Interviewer: The target is an antibiotic biosynthesis monooxygenase from Microbacterium, possibly just one domain of it: MIVRVSEAHTIAGVEDEFVTLLLALVASFPTRYRGLLHHAVLVDQTNPRRVQYVSTWADEHALSEYAGPNWRSQPVTFPDEENFLVAPLALHHYSSVPIDTGT
The starting binder is a minibinder of 77 residues: NSLSSEEEEEEKKEILENFEEQLEEAREETKKLVKGEDEEEFDYYFYFMLGKLFLRRFKNYDSKVVLEAFQEFLQSL

The predicted pose of the binder on its target:
């Protein structure tokens, strides 16, 4: 289980527009990608220009089907997304370490 | 002068009452861009076109209200 974080830093004044288009991009992903286990769009509570798309994937194969063979370094974006951003997307991947629930 | 909660709900209602027109226009615009039978490519541009059309048609509305209306619209699909 791999958590993928795609972090955006938007130009001032286009935050809601960016999130609107990001919601549009990811809307079909649950029906398209069986390996997608969970996803969310997060907006920093004190800085609305900092937005994350956080997605949880079953394995590396699922990520490869989603983002291609170079998924570790290849963002998935909507058309002209870079025009909303002050810098390229920051992309990171995390292995999940289970927390014991007493089972 | 910022919008009240009541004014925000009224704007959202007005936006959502036009959702059928947005769907059909998004479909027509997407057909112009995607000529093949690739369903994934069609959905990619279709949802993007919906987002762009919402932003353009409701540009005089509060952008947060447009976003919330768009989120609700997507959930209805």
């Amino acid at each position: 289980m791999i958590v993928r974080v795609s972090e955006a830093h938007t130009i001032a004044g286009v935050e809601d527009e960016f999130v609107t288009l990001l919601l549009a991009l990811v809307a079909s992903f649950p029906t398209r990608y069986r390996g997608l286990l969970h996803h969310a769009v997060l907006v920093d509570q004190t800085n609305p220009r900092r937005v994350q798309y956080v997605s949880t994937w079953a394995d590396e194969h699922a990520l490869s089907e989603y983002a291609g063979p170079n998924w570790r370094s290849q963002p998935v974006t909507f058309p002209d997304e870079e025009n909303f951003l002050v810098a390229p997307l920051a992309l990171h991947h995390y292995s999940s370490v289970p927390i014991d629930t007493g089972t | 002068n910022s919008l009240s909660s009541e004014e925000e709900e009224e704007e959202k209602k007005e936006i959502l009452e036009n959702f059928e027109e947005q769907l059909e226009e998004a479909r027509e615009e997407t057909k112009k861009l995607v000529k093949g039978e690739d369903e994934e490519e069609f959905d990619y541009y279709f949802y993007f076109m919906l987002g762009k059309l919402f932003l353009r048609r409701f540009k005089n509305y509060d952008s947060k209200v447009v976003l919330e209306a768009f989120q609700e619209f997507l959930q209805s699909l």
Which part of the target does it sit on?

Designer: Mostly a helical stretch of the target, Asp16 to Arg32, plus a nearby loop, Thr77 to Pro79. The surface is largely greasy, with Leu21, Leu23, Leu25 and Ala24 prominent, but Asp16 and Arg32 add charge. The binder covers it with helix 2 and helix 3. The structures are computed, and the binding effects, however plausible, are predictions rather than measurements.

Interviewer: The first step changes one residue in the binder's helix 3: Leu74→His. What happens?

Designer: Predicted affinity decreases sharply, so the starting design stays the reference. Leu74 packs against the target's Leu23 and Ala27. With His74, the model finds no placement it can trust. A likely reason is polarity: histidine is a poorer partner than leucine for such greasy neighbours.

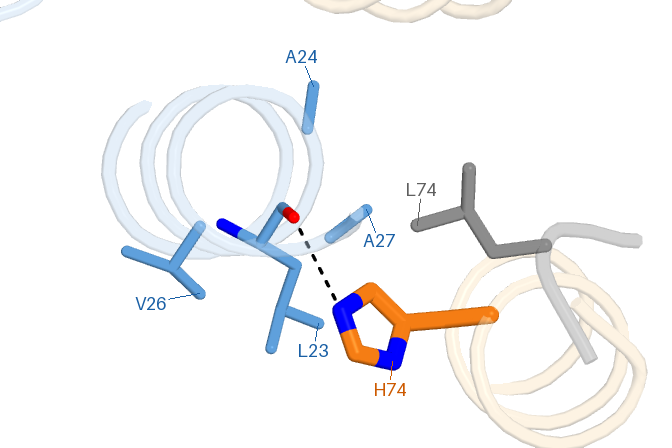
Leu74→His, with the old side chain in gray, the new one in orange and the target's Leu23 and Ala27 among the residues in blue. Each close-up shows one of several predicted models, with close polar atoms joined by dashes; the text goes by what most predictions agree on, which may be fewer bonds.

Interviewer: The next step is in helix 2: Phe48→Ile. How does that edit fare?

Designer: The modelled interface improves, and Ile48 enters the reference. Phe48 lies against the target's Leu21, Phe78 and Pro79. Ile48 keeps Pro79, gives up the other two, and reaches Ala24 and Leu25 instead. Both side chains are greasy, so the gain may come from size, the smaller isoleucine settling better among these neighbours.

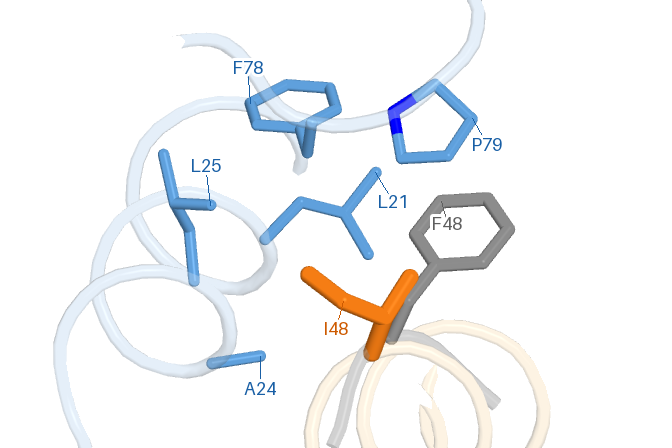
Phe48→Ile, beside the target's Leu21, Ala24, Leu25, Phe78 and Pro79.

Interviewer: Now helix 3 again, with Lys64→Asn. Does losing the positive charge matter?

Designer: Hardly, it seems: predicted affinity stays about level, and the reference keeps Lys64. Before and after the edit, residue 64 makes a hydrogen bond to the target's Asp16 through its backbone. That contact doesn't depend directly on the side chain, which probably explains the small effect.

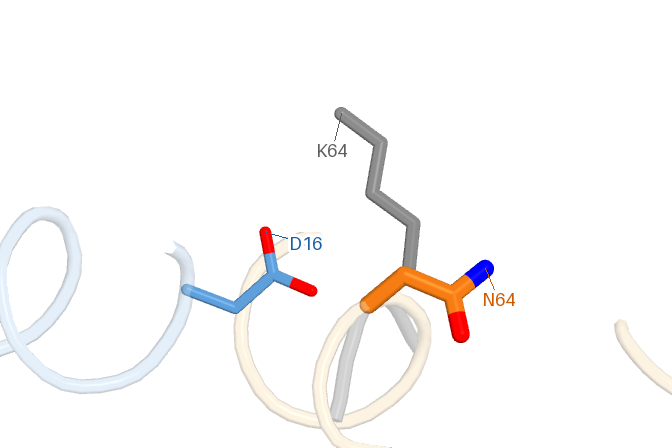
Lys64→Asn, next to the target's Asp16.

Interviewer: One turn further along that helix comes Leu67→Phe. Both are greasy, so what does the larger one do?

Designer: It costs a great deal, as the modelled interface deteriorates sharply. The edit is dropped. Leu67 packs on the target's Asp16, Val19 and Thr20, while Phe67 trades Thr20 for Leu23. Around it, Lys64 loses its backbone hydrogen bond to Asp16 and Leu74 loses Leu23, though Tyr45 gains contact with Pro79. The bulkier ring probably crowds its neighbours.

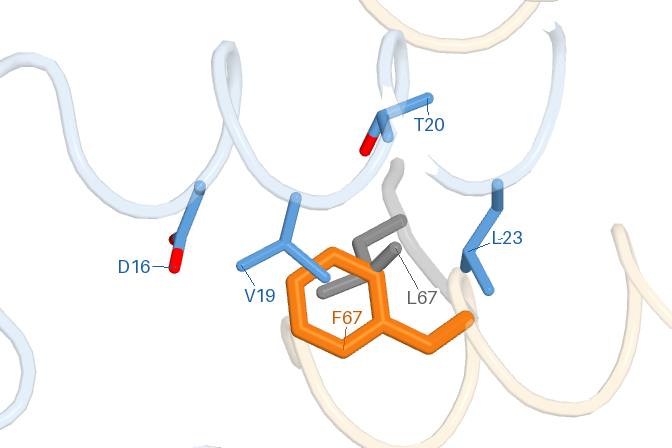
Leu67→Phe, with the target's Asp16, Val19, Thr20 and Leu23.

Interviewer: The next step joins four edits: Asp43→Leu + Ile48→Phe + Lys64→Ala + Leu74→His. What does the set do?

Designer: Predicted affinity decreases sharply, and the reference is unchanged. Phe48 returns to the target's Leu21, Phe78 and Pro79. His74 leaves Leu23 and Ala27 for Ser28, Ala64 no longer holds Asp16, and Leu43 makes no lasting contact. Elsewhere, Tyr47 loses Ala24 and Ala27, and Ser63 loses its hydrogen bond to Asp16. Leu74→His is a suspect, having failed alone in the starting design, but the set can't divide the blame.

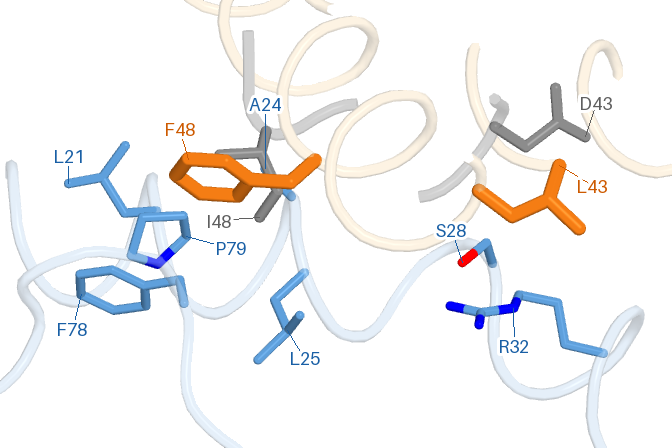
Asp43→Leu and Ile48→Phe, near the target's Leu21, Leu25, Ser28, Phe78 and Pro79.

Interviewer: Back to a single edit in helix 2: Lys52→Phe. A charged chain gives way to an aromatic one. The result?

Designer: The modelled interface improves, so Phe52 joins Ile48 in the reference. Lys52 only grazes the target's Leu21 and Pro79, whereas Phe52 packs firmly against both. Glu40 also gains a backbone hydrogen bond to the target's Arg32, and Tyr44 gains contact with Phe29. The simplest inference is that a greasy ring suits Leu21 and Pro79 better than a charged chain.

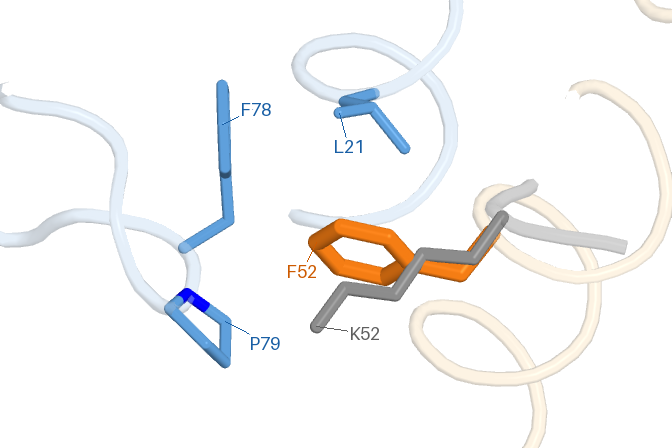
Lys52→Phe, beside the target's Leu21, Phe78 and Pro79.

Interviewer: Also in helix 2, Tyr47→Ser removes a large side chain. What follows?

Designer: A sharp decrease in predicted affinity, and the reference keeps Tyr47. That tyrosine packs on the target's Ala27 and Ser28, and with Ser47 the model can't settle on a reliable arrangement. Serine is probably too small to fill the space the ring occupies.

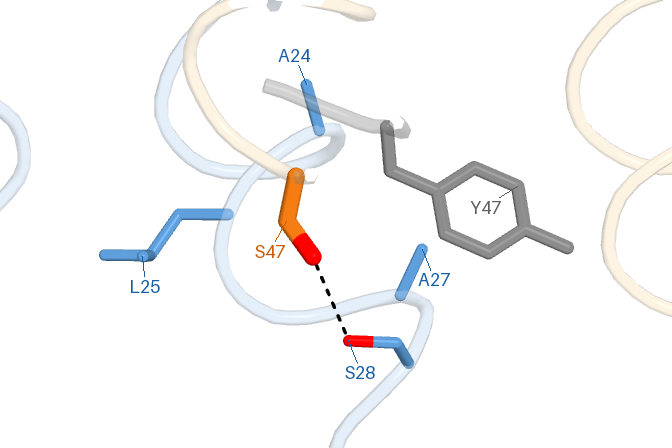
Tyr47→Ser, with the target's Ala24, Leu25, Ala27 and Ser28.

Interviewer: Another group of four: Ser4→Thr + Phe19→Ser + Glu40→Leu + Lys64→Arg. Two lie away from the target. How does the group do?

Designer: The modelled interface improves, and all four edits are carried forward. Residues 4 and 19 touch nothing on the target before or after. Leu40 keeps the backbone hydrogen bond to Arg32 that Glu40 makes. The visible gain is at Arg64: it keeps the backbone hydrogen bond to the target's Asp16 and adds packing and a salt bridge. Opposite charges make that a plausible contributor, but no step separates it from the other three.

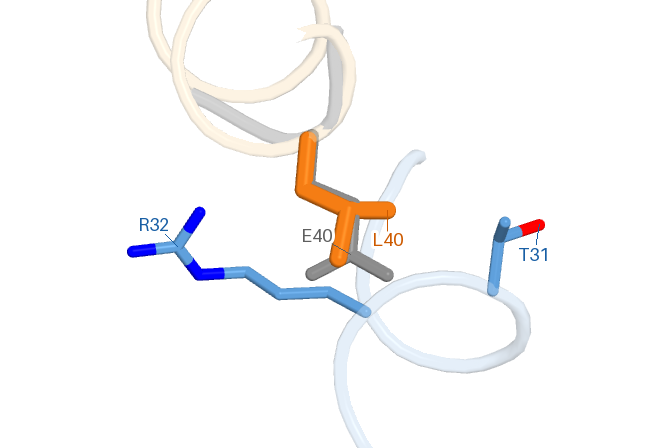
Glu40→Leu, near the target's Thr31 and Arg32.

Interviewer: Next come four edits to greasy or aromatic residues: Tyr44→Phe + Ile48→Leu + Phe70→Trp + Leu74→Phe. They look conservative. Are they?

Designer: Not as a set, because predicted affinity decreases sharply and the reference stands. In it, Tyr44 packs on the target's Leu25, Phe29 and Arg32; Ile48 on Leu25 and Pro79; Phe70 on Thr20, Leu23 and Ala24; Leu74 on Leu23 and Ala27. The model gives no dependable pose for the variant, so its contacts can't show which edit does the harm. Several shape changes at once may simply spoil the fit.

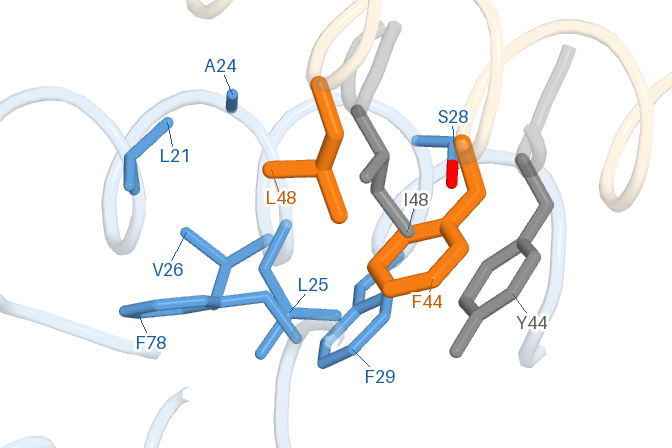
Tyr44→Phe and Ile48→Leu laid onto the earlier design's pose, near the target's Leu25, Phe29 and Phe78.

Interviewer: The following step combines Leu40→Tyr + Glu41→Tyr + Phe52→Leu + Leu74→Ser. What is the outcome?

Designer: The modelled interface deteriorates sharply, and nothing is adopted. The reference has a salt bridge from Glu41 to the target's Arg32, and an uncharged tyrosine can't replace it. Phe52's packing on Leu21 and Pro79 and Leu74's on Leu23 and Ala27 are also put at risk. With no trustworthy pose, the share of each edit remains unknown.

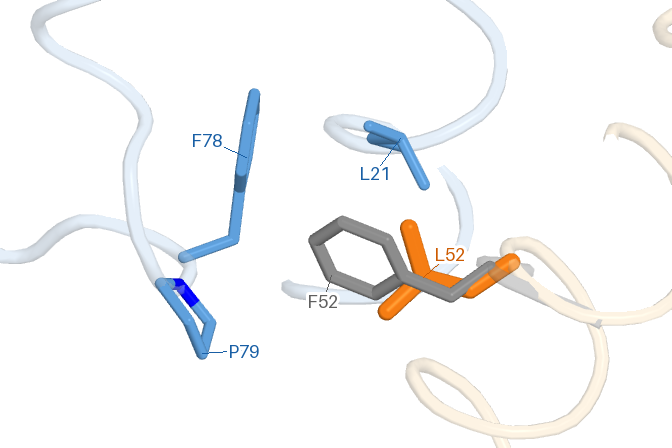
Phe52→Leu laid onto the earlier design's pose, beside the target's Leu21, Phe78 and Pro79.

Interviewer: Asp43→Leu now appears by itself. What does it do alone?

Designer: Predicted affinity again decreases sharply, so Asp43 stays. This is a puzzle, since Asp43 makes only a glancing contact with the target's Ser28. The contacts don't explain so large a loss, and the variant has no reliable pose to consult. The result does make this edit another suspect in the earlier group that contained it.

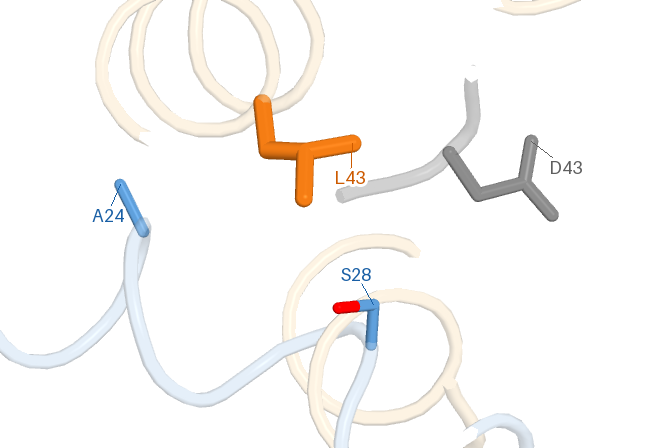
Asp43→Leu laid onto the earlier design's pose, near the target's Ala24 and Ser28.

Interviewer: Another single edit, Phe52→Ile, swaps a ring for a branched chain. Does it hold up?

Designer: No, the modelled interface deteriorates sharply and Phe52 remains. Its packing on the target's Leu21 and Pro79 gives way to an uncertain placement. Isoleucine is greasy too, so greasiness alone doesn't seem to be enough here; the larger aromatic ring probably matters.

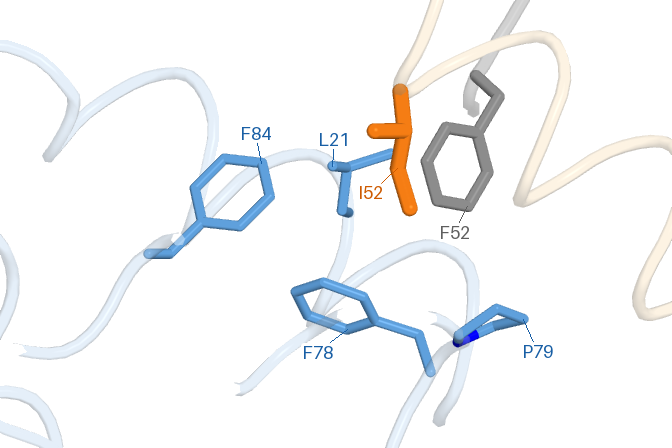
Phe52→Ile, with the target's Leu21, Phe78, Pro79 and Phe84.

Interviewer: Four together again: Glu41→Tyr + Tyr47→Leu + Phe52→Tyr + Phe70→Leu. What becomes of the interface?

Designer: Predicted affinity decreases sharply, leaving the reference as it is. The set replaces Glu41, which pairs with the target's Arg32, and three rings: Tyr47 on Ala27 and Ser28, Phe52 on Leu21 and Pro79, and Phe70 on Thr20, Leu23 and Ala24. Losing the Glu41 charge may hurt, but no pose is firm enough to assign the damage.

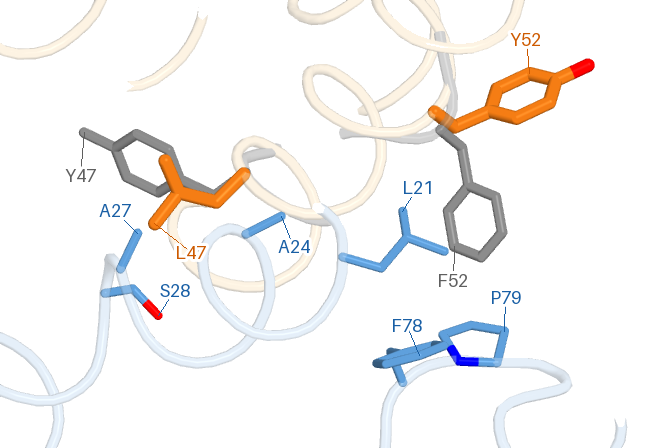
Tyr47→Leu and Phe52→Tyr laid onto the earlier design's pose, near the target's Leu21, Ala27, Ser28 and Pro79.

Interviewer: Tyr47→His comes next, by itself. Can a smaller ring serve at this position?

Designer: Apparently so, as predicted affinity is nearly unchanged; with no gain, the reference keeps Tyr47. His47 still packs on the target's Ala27 but loses Ser28. Histidine is smaller than tyrosine yet far bulkier than serine, which may be why it is tolerated where serine is not.

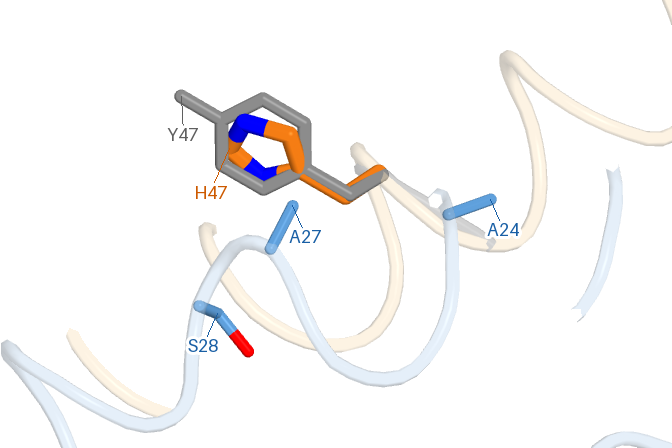
Tyr47→His, with the target's Ala24, Ala27 and Ser28.

Interviewer: Then Tyr44→Leu + Phe52→Glu + Ser63→Asn + Phe70→Met. How does this combination fare?

Designer: The modelled interface deteriorates sharply, and the reference holds. Tyr44, Phe52 and Phe70 all pack on the target, and Ser63 both packs on and hydrogen-bonds to Asp16. Placing a charged glutamate where Phe52 meets Leu21 and Pro79 is an obvious risk, but the four edits can't be untangled.

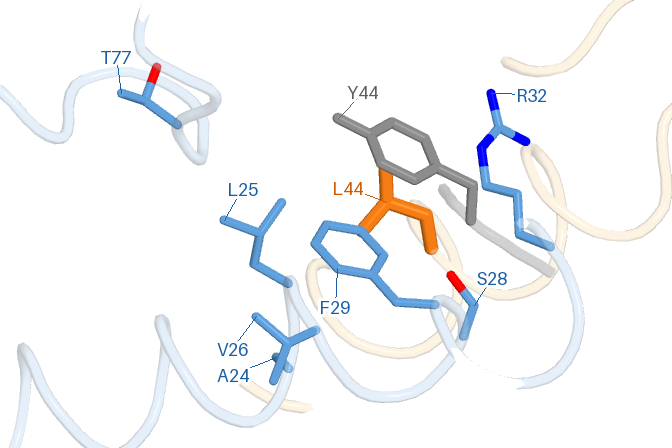
Tyr44→Leu laid onto the earlier design's pose, near the target's Leu25, Phe29 and Arg32.

Interviewer: And Gly51→Ala + Phe52→Glu + Leu67→Pro + Phe70→Leu?

Designer: Predicted affinity decreases sharply, and none of the four is kept. Gly51 only brushes the target's Leu21 and Ala24, but Phe52, Leu67 and Phe70 all pack on it. Proline tends to disrupt helices, so Leu67→Pro may disturb helix 3 itself. That is an inference, with no dependable pose to test it.

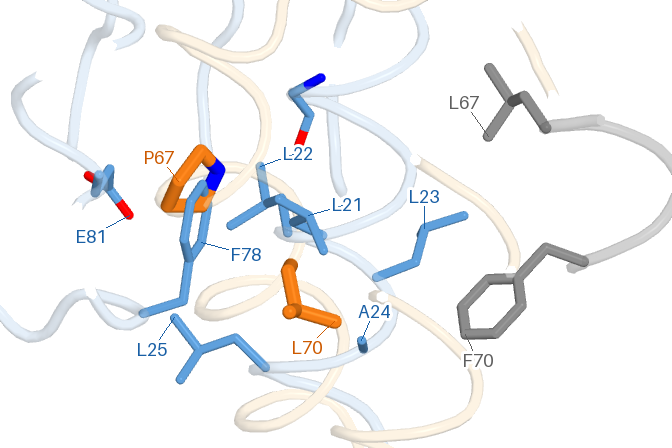
Leu67→Pro and Phe70→Leu laid onto the earlier design's pose, near the target's Leu23 and Ala24.

Interviewer: Where does the reference end up?

Designer: It is the design from the group with Arg64, and its predicted affinity is far higher than the starting design's. It carries Ser4→Thr + Phe19→Ser + Glu40→Leu + Phe48→Ile + Lys52→Phe + Lys64→Arg.
The best design overall: NSLTSEEEEEEKKEILENSEEQLEEAREETKKLVKGEDELEFDYYFYIMLGFLFLRRFKNYDSRVVLEAFQEFLQSL

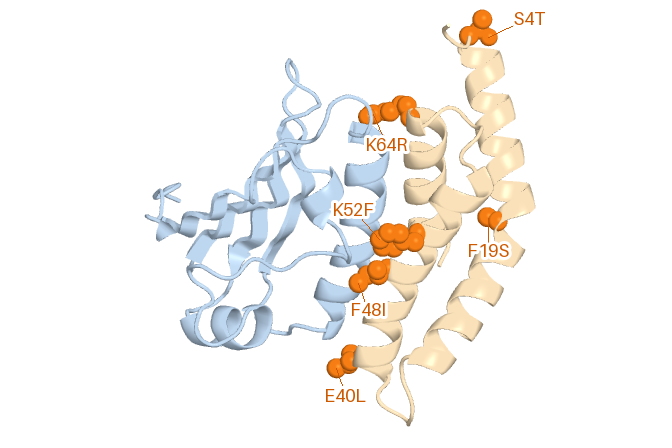
The whole complex, target in pale blue and binder in pale orange, with the side chains that differ from the start as orange spheres.

Interviewer: So what does this target want from a binder?

Designer: The predictions favor a greasy core with charged edges. On helix 2, position 52 wants phenylalanine against the target's Leu21 and Pro79: lysine is weaker and isoleucine much worse. Position 48 prefers isoleucine to phenylalanine. Position 47 wants a ring against Ala27, tyrosine or histidine, and not serine.

On helix 3, leucine is favored at 67 and 74. Phenylalanine at 67 and histidine at 74 each do badly alone.

At the edges, Arg64 can pair with the target's Asp16, and Glu41 with its Arg32. Both look worth keeping, though each was changed only alongside other edits, apart from the neutral Lys64→Asn. Asp43 should also stay, for reasons the contacts don't show.

Tyr44, Ser63 and Phe70 touch the target too, but they change only within losing groups, so their own preferences remain open. What the predictions advise against is putting polar side chains into the greasy core, overfilling position 67, and altering several contact residues at once.